# Nanobody design against a Pallidibacillus metal-sulfur cluster assembly factor

Target, the assembly factor or one domain of it: MTIEDKIYEELKFVFDPEFGVSIVDLGYIYQLHVDEQYNVKITMTCISESVQIQDWLKSGVEFAVASVDGIKSVTVELVSEPKWNPSMMKKSIKNELIGIKEK

Starting nanobody: QVQLVESGGGLVQPGGSLRLSCAASGFTVEDANMYWVRQAPGKGPEWLSHMPANSDKTKYTDSVKGRFTISRDNAKNTLYLQMNSLKPDDTAVYYCVAFTQSILPKAYWGQGTQVTVSS

A model of the two together, with the target as the first chain:
């Protein structure tokens, strides 16, 4: 497994507290970059404008990335572009969420 | 019904120890991803430790590594956090959090337990 793969495996355990779904499955991770010195930059979004939820997610991502052996540092940047939309979700999660809402 | 009840917090002097407990009902802790997260007044949450479902590969944030130990007692359906060498900066409300990886997972957390480290 690459170091990027190991990071994504840990990120699966970070969840959005409103949906209860992994941020990986929600499509919140836009970019993951690991430099030659193992400094990691994550560019991500979230649906909520709540500062508390945003802080929860940033702390969770920092925890998840730092859990991978060999990582020197992690920087998490929350962005609003491109705007998140439902097509960014994993297909199986999107179908389940839509099915519940539609009856 | 799913319930998580944290206990074991209190006032302790710097350098002291506490063991937090998180008693779970309504699900099996061995089958869940279990976390400890803390929040001090006026600060953002800090994820401290992870006990993965059906695994003993524990993880810790750097600020607690070597001082805190997460553990699980499957017979008692209880998660623990052993906290040693406590510092004033460890003062916070400590939450036990459970997360499952189903198609629609739900996160569960308790009301938290207060830990205060001061002389």
């Amino acid at each position: 497994m690459t170091i990027e793969d190991k990071i994504y495996e840990e990120l699966k355990f970070v969840f959005d507290p409103e949906f209860g779904v992994s941020i990986v499955d929600l499509g919140y991770i836009y970019q993951l970059h690991v430099d030659e010195q193992y400094n990691v930059k994550i560019t991500m979004t979230c649906i909520s404008e709540s500062v508390q939820i945003q802080d929860w997610l940033k702390s969770g991502v920092e925890f998840a990335v730092a859990s991978v052996d060999g990582i020197k540092s992690v920087t998490v940047e929350l962005v609003s572009e491109p705007k998140w939309n439902p097509s960014m979700m994993k297909k199986s999660i999107k179908n389940e969420l839509i099915g519940i809402k539609e009856k | 019904q799913v319930q998580l009840v944290e206990s074991g917090g209190g006032l302790v002097q710097p350098g002291g120890s506490l063991r937090l407990s998180c008693a779970a009902s309504g699900f099996t802790v061995e089958d869940a991803n279990m976390y400890w997260v803390r929040q001090a007044p006026g600060k953002g949450p800090e994820w401290l430790s992870h006990m993965p479902a059906n695994s003993d590969k524990t993880k810790y944030t750097d600020s607690v590594k070597g001082r805190f130990t997460i553990s699980r007692d499957n017979a008692k359906n209880t998660l623990y956090l052993q906290m040693n060498s406590l510092k004033p900066d460890d003062t916070a409300v400590y939450y036990c959090v459970a997360f499952t990886q189903s198609i629609l997972p739900k996160a569960y957390w308790g009301q938290g337990t207060q830990v205060t480290v001061s002389s």

The site spans target loop residues, including Phe15, Pro17 and Gly20 to Ser22, and helical residues, including Phe13, Trp56 and Phe63. The nanobody meets it with both CDRs and framework. Numbering is sequential along each chain, not by an antibody scheme. None of these binders has been made or assayed; all structures and outcomes are computed.

## The CDRs around the site

Round 1 makes Lys59→Tyr in CDR2 and Pro105→Tyr in CDR3. The lysine packs on target Ser67 and hydrogen-bonds to its backbone; the proline grazes target Phe19 to Val21. Predicted binding is sharply reduced, with no reliable binding arrangement to explain why.

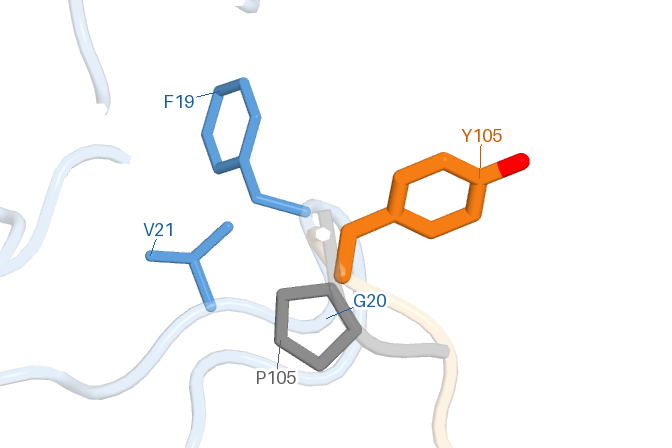
Pro105→Tyr on the earlier pose near target Phe19 to Val21, with the old side chain gray, the new orange and target residues blue. Here and below, any dashes link polar atoms that lie close in one sampled model; the description keeps to bonds found in a majority of the models.

Round 2 pairs Asn33→Thr, at a CDR1 residue resting on target Phe13, with Pro105→Leu. Computed binding goes down. Leu105 gains a backbone hydrogen bond with target Gly20, but Thr33 only brushes Phe13, a loss that may outweigh it.

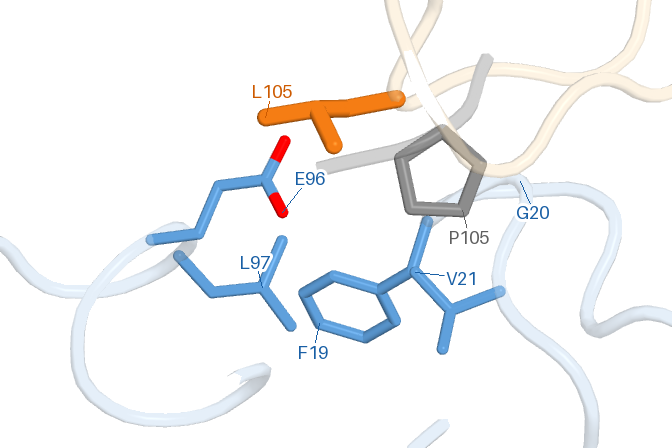
Pro105→Leu near target Gly20 and Val21, with the old binder laid onto the new pose.

Round 3 combines Tyr35→Trp, Lys59→Met and Lys106→Tyr. Tyr35 in CDR1 hydrogen-bonds to the backbone of target Phe13, Lys59 holds target Ser67, and Lys106 in CDR3 skims target Gly20. This is a far poorer predicted binder, with no dependable pose. Methionine cannot replace lysine's hydrogen bond, which may contribute.

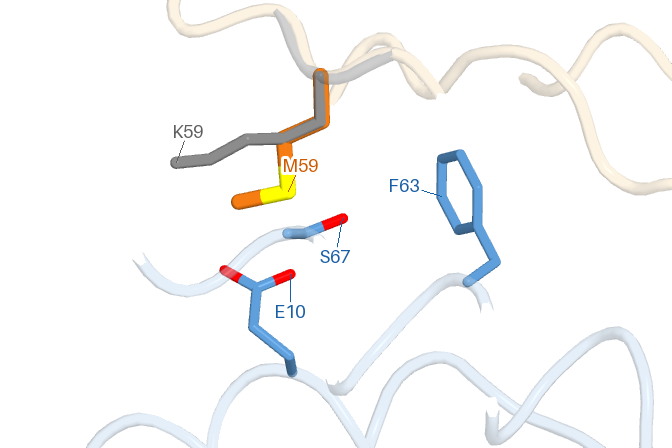
Lys59→Met on the earlier pose near target Glu10, Phe63 and Ser67.

Round 4 tries Tyr35→Asp with Val97→Tyr and Phe99→Leu, two CDR3 residues that pack on target Phe15. Computed binding falls steeply and the placement becomes uncertain. Putting a charge beside this aromatic patch while reshaping its packing is plausibly costly.

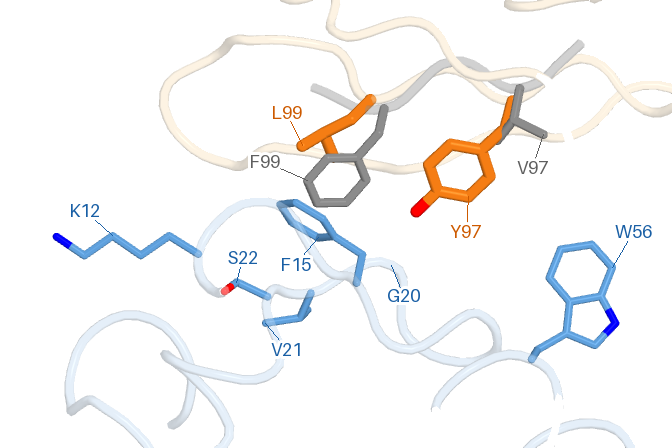
Phe99→Leu and Val97→Tyr around target Phe15 and Trp56.

Round 5 joins Tyr35→Gly to Ile103→Leu, at a CDR3 residue just reaching target Ser92, Ile93 and Glu96. Predicted binding is greatly reduced, and no trustworthy pose emerges. Removing a whole ring seems a likelier cause than exchanging isomers.

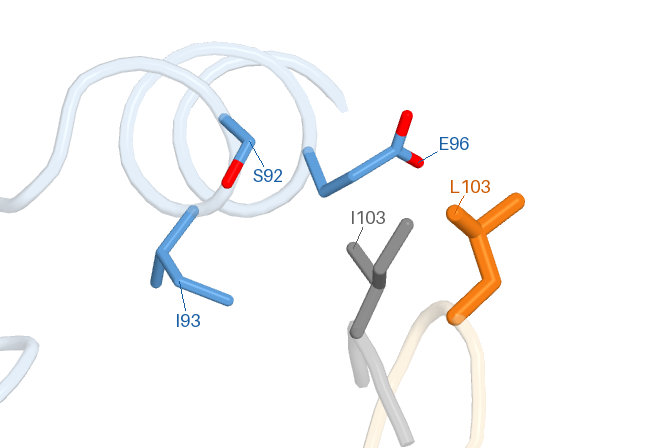
Ile103→Leu beside target Ser92, Ile93 and Glu96.

Round 6 makes Asn33→Ala and Tyr35→Ser, both at contacts with target Phe13, plus Leu104→Tyr, where CDR3 lies on target Glu96 and Leu97. The result is a much poorer predicted binder that cannot be placed reliably. The shortened side chains may leave too little surface against the target.

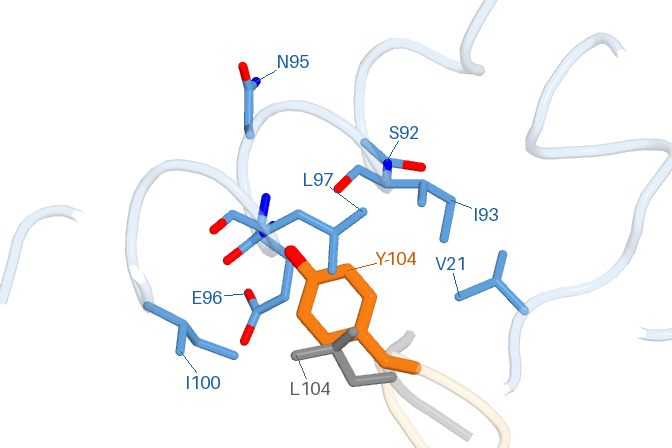
Leu104→Tyr on the earlier pose near target Glu96 and Leu97.

## CDR3 and the target loop

Round 7 makes Phe99→Tyr, Ile103→Leu and Leu104→Pro. The old residues meet target Phe15, the edge of target Ile93, and target Glu96 and Leu97, respectively. Predicted binding is improved, and all three carry forward in the best design so far. Tyr99 keeps Phe15, adds target Val21 and hydrogen-bonds to the backbone of target Ser22. Leu103 stays peripheral and Pro104 keeps Glu96, while binder Tyr35 gains Phe15 and binder Pro105 gains Ile93. The added hydroxyl may anchor CDR3 and the proline stiffen it, but neither is tested alone.

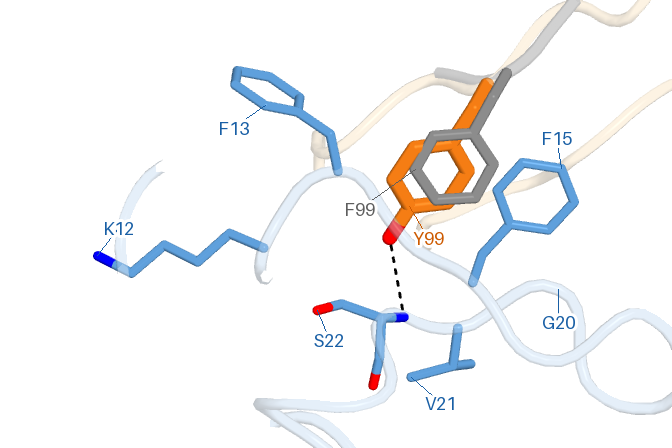
Phe99→Tyr among target Phe15, Val21 and Ser22.

Round 8 tries Tyr35→Val, Tyr99→Leu and Leu103→Tyr, replacing two rings on target Phe15 and a marginal contact with target Ile93. Computed binding goes down. Val35 makes no lasting contact, Leu99 keeps only Phe15, and binder Gln101 and Pro105 leave target Phe13 and Ile93, respectively. Tyr103 packs on Ile93 and hydrogen-bonds to the backbone of target Ser92, apparently too little compensation.

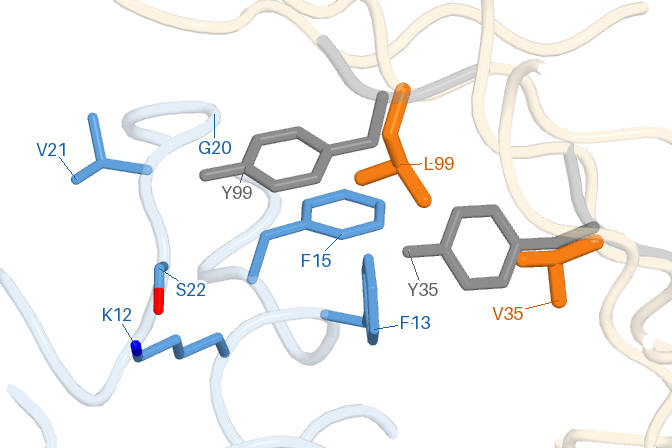
Tyr99→Leu and Tyr35→Val around target Phe13, Phe15 and Ser22.

Round 9 makes Asn33→Tyr over target Phe13 and Leu103→Phe at the fringe near target Ile93. Predicted binding is strongly reduced. Tyr33 still meets Phe13, but Phe103 finds no steady partner, and binder Gln101 and Pro105 again lose those packing contacts. The larger rings may displace CDR3.

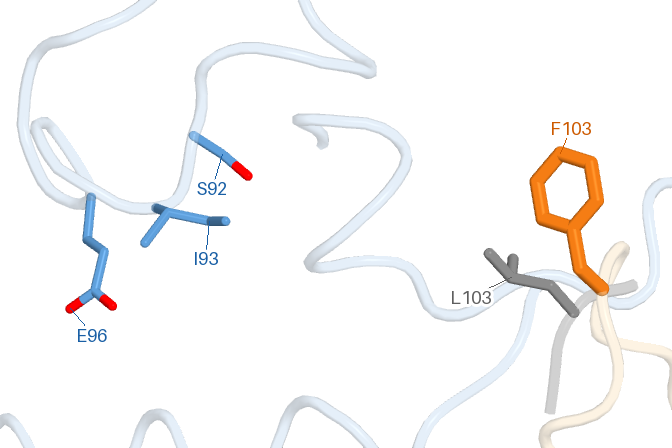
Leu103→Phe near target Ser92, Ile93 and Glu96.

Round 10 makes Gln101→Tyr and Pro104→Gly in CDR3. The glutamine packs on target Phe13 and hydrogen-bonds to the backbone of target Lys12; the proline rests on target Glu96. Computed binding drops heavily, leaving no credible pose. Losing the amide while loosening the loop could be responsible.

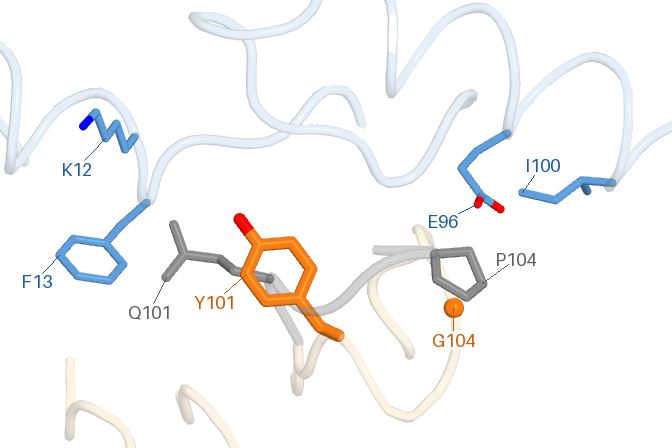
Gln101→Tyr and Pro104→Gly on the earlier pose near target Lys12, Phe13 and Glu96.

Round 11 combines Tyr99→Phe, Pro104→Tyr and Pro105→Val. Tyr99 bonds to target Ser22, and the prolines cover target Glu96, Val21 and Ile93. The variant is a far poorer predicted binder. Phe99 keeps only target Phe15, Tyr104 stays on Glu96, and Val105 moves to target Gly20. Binder Tyr35 and Gln101 also lose packing, suggesting that the hydroxyl, the prolines or both help seat the binder.

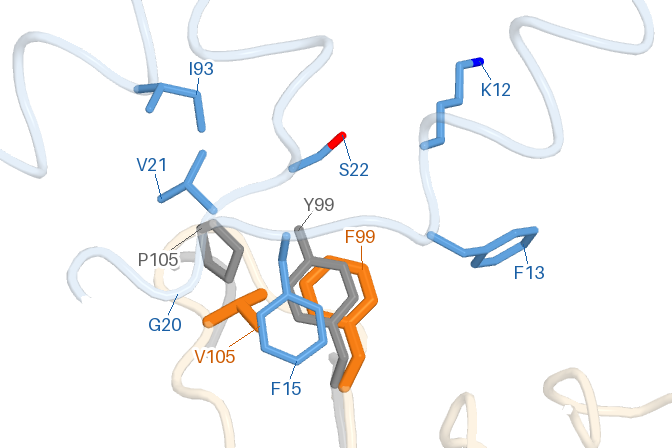
Tyr99→Phe and Pro105→Val near target Phe15, Gly20 and Ser22.

Round 12 makes Tyr99→Leu, Pro105→His and Lys106→Gln, all at residues touching the target loop between Phe15 and Ser22. Predicted binding is reduced. Leu99 retains only Phe15, His105 merely skims the loop, and binder Gln101 comes off target Phe13. A new backbone hydrogen bond between Gln106 and target Gly20 seems not to offset the lost packing.

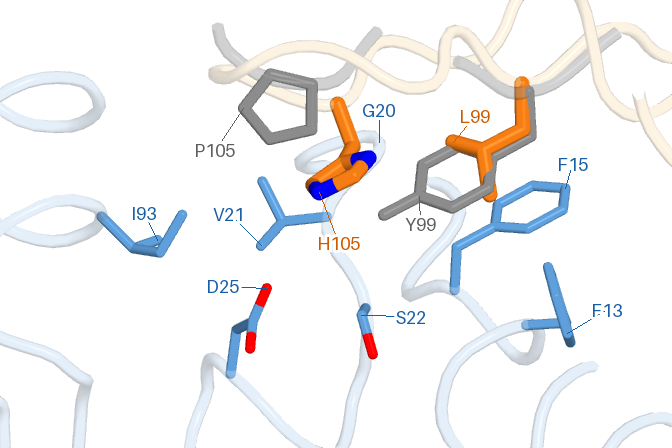
Tyr99→Leu and Pro105→His near target Phe15, Val21 and Ser22.

## The aromatic patch and its rim

Round 13 tries Asn33→Leu on target Phe13, Val97→Ile on target Phe15, and Leu103→Ser near target Ile93. Computed binding goes far down, with no reliable pose. Crowding near the two rings is possible, but no contacts are available to confirm it.

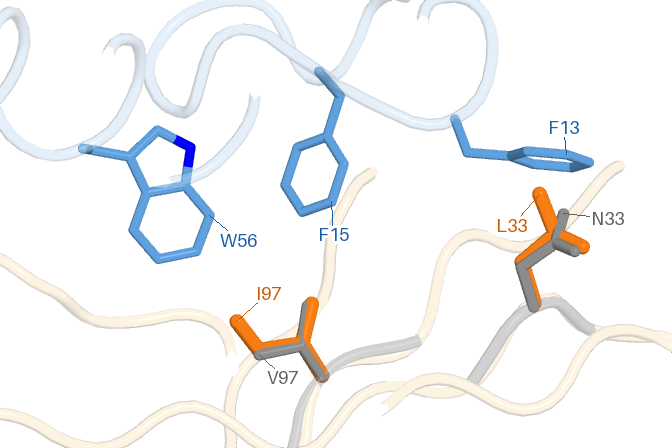
Val97→Ile and Asn33→Leu on the earlier pose near target Phe13 and Phe15.

Round 14 makes Lys59→Thr, Pro104→Asn and Ala107→Ser. Lys59 here forms a salt bridge with target Glu10, Pro104 touches target Glu96, and Ala107 in CDR3 packs on target Phe15. Predicted binding is severely reduced and the placement uncertain. Threonine cannot pair charges, and serine may suit the nonpolar ring less well.

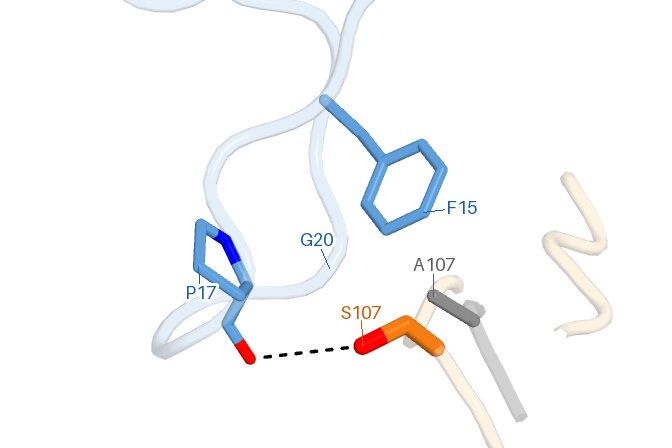
Ala107→Ser near target Phe15, Pro17 and Gly20.

Round 15 pairs Asn33→Phe, over target Phe13, with Leu103→Glu, within light reach of target Glu96. This gives a much poorer predicted binder without a dependable pose. Bulk at 33 or repulsion between the glutamates could explain it.

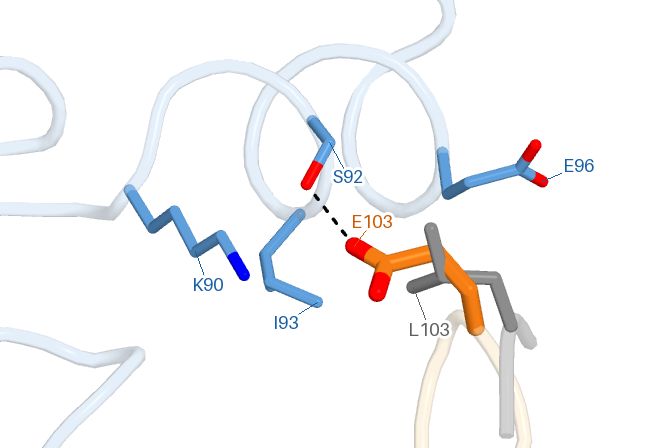
Leu103→Glu near target Lys90, Ile93 and Glu96.

Round 16 combines Tyr35→Asn, at a contact with target Phe13 and Phe15, with Leu103→Trp beside target Ile93. Computed binding plunges, and no convincing complex is found. Asparagine can hydrogen-bond but probably cannot replace the ring's packing.

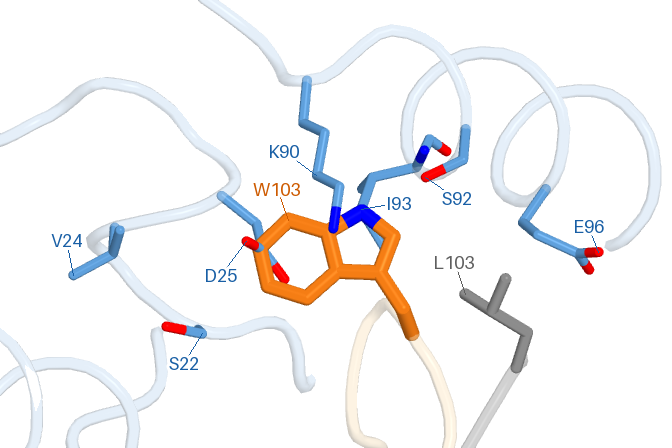
Leu103→Trp on the earlier pose near target Ser92, Ile93 and Glu96.

Round 17 makes Tyr35→Phe and Tyr99→Trp. Both tyrosines pack on target Phe15, and they hydrogen-bond to the backbones of target Phe13 and Ser22, respectively. Predicted binding is greatly improved, and the pair joins the best design so far. Phe35 keeps Phe15 without the hydrogen bond. Trp99 spans Phe13, Phe15 and Ser22 and hydrogen-bonds to the backbone of target Gly20, although binder Pro105 leaves target Ile93. The broad indole likely supplies both cover and a donor, but the two substitutions share the credit.

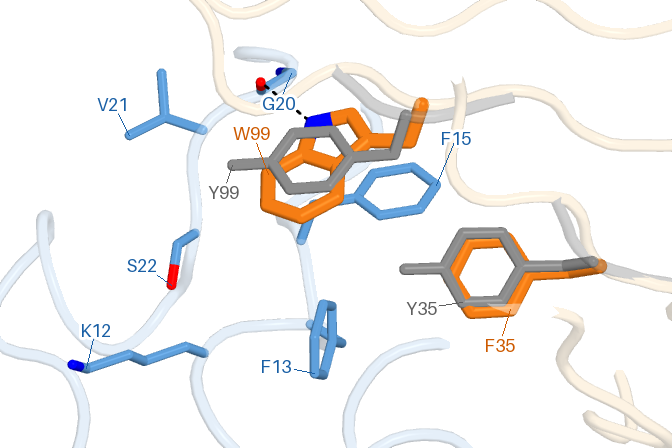
Tyr99→Trp and Tyr35→Phe among target Phe13, Phe15, Gly20 and Ser22.

Round 18 tries Asn33→Gln, Phe35→Tyr and Trp99→Ala, replacing three residues that cover target Phe13 and Phe15. Computed binding goes down sharply and the binder shifts. Gln33 keeps Phe13, Ala99 touches only Phe15, and Tyr35 moves to target Phe63. Framework Trp47 loses target Val14, Phe15 and its backbone bond to target Ser59. The gap left by the indole probably contributes.

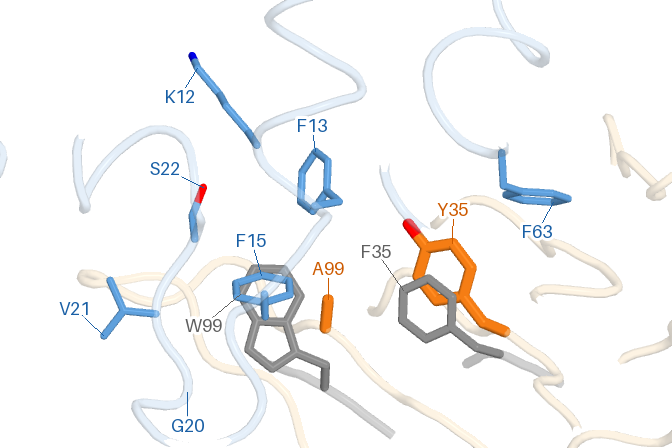
Trp99→Ala and Phe35→Tyr near target Phe13, Phe15 and Phe63.

Round 19 makes Asn33→Lys at target Phe13 and Phe35→Tyr at target Phe15. It yields a far poorer predicted binder with no trustworthy pose. The charge may be unwelcome, or the hydroxyl may fit badly alongside binder Trp99; the two cannot be separated.

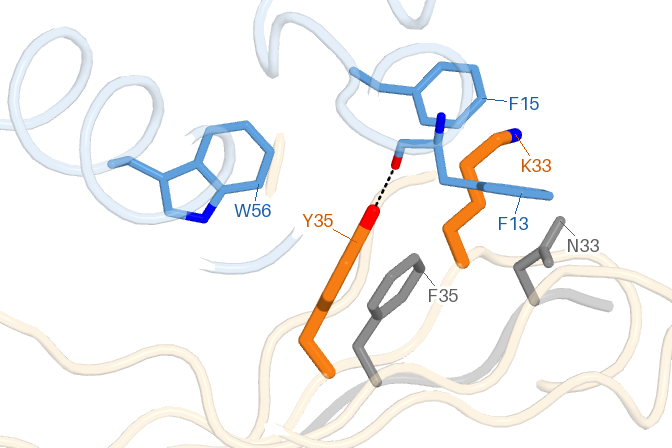
Phe35→Tyr and Asn33→Lys near target Phe13, Phe15 and Trp56.

## The whole interface

The best design overall comes from round 17 and carries Tyr35→Phe, Phe99→Trp, Ile103→Leu and Leu104→Pro. It is a far better predicted binder than the start, with a confidently modelled interface.

Final nanobody: QVQLVESGGGLVQPGGSLRLSCAASGFTVEDANMFWVRQAPGKGPEWLSHMPANSDKTKYTDSVKGRFTISRDNAKNTLYLQMNSLKPDDTAVYYCVAWTQSLPPKAYWGQGTQVTVSS

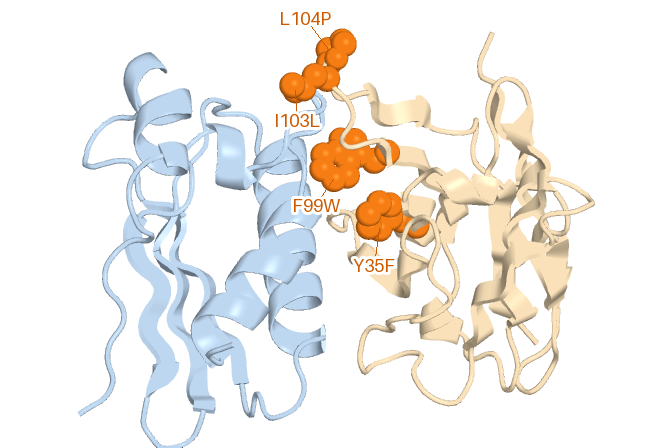
The final complex, target pale blue and binder pale orange, with side chains that differ from the start as orange spheres.

The predictions favor a nonpolar enclosure of target Phe15, built from binder Phe35, Trp47, Val97, Trp99, Ala107 and Trp109. Position 35 appears to need a six-membered aromatic ring, and position 99 does best with a large aromatic that can also hydrogen-bond to the target loop's backbone. Framework Val37, Pro45, Trp47 and Thr61, never varied, cover target Trp56 and Phe63.

Around this core, the predictions favor keeping binder Asn33 and Gln101 against target Phe13, a positive Lys59 near target Glu10, and prolines at binder 104 and 105. They disfavor small or aliphatic replacements at 35 and 99, and bulk or charge at 33, and added contacts at the rim do not make up for weaker central packing. Every round changes several residues, so these preferences remain inferences.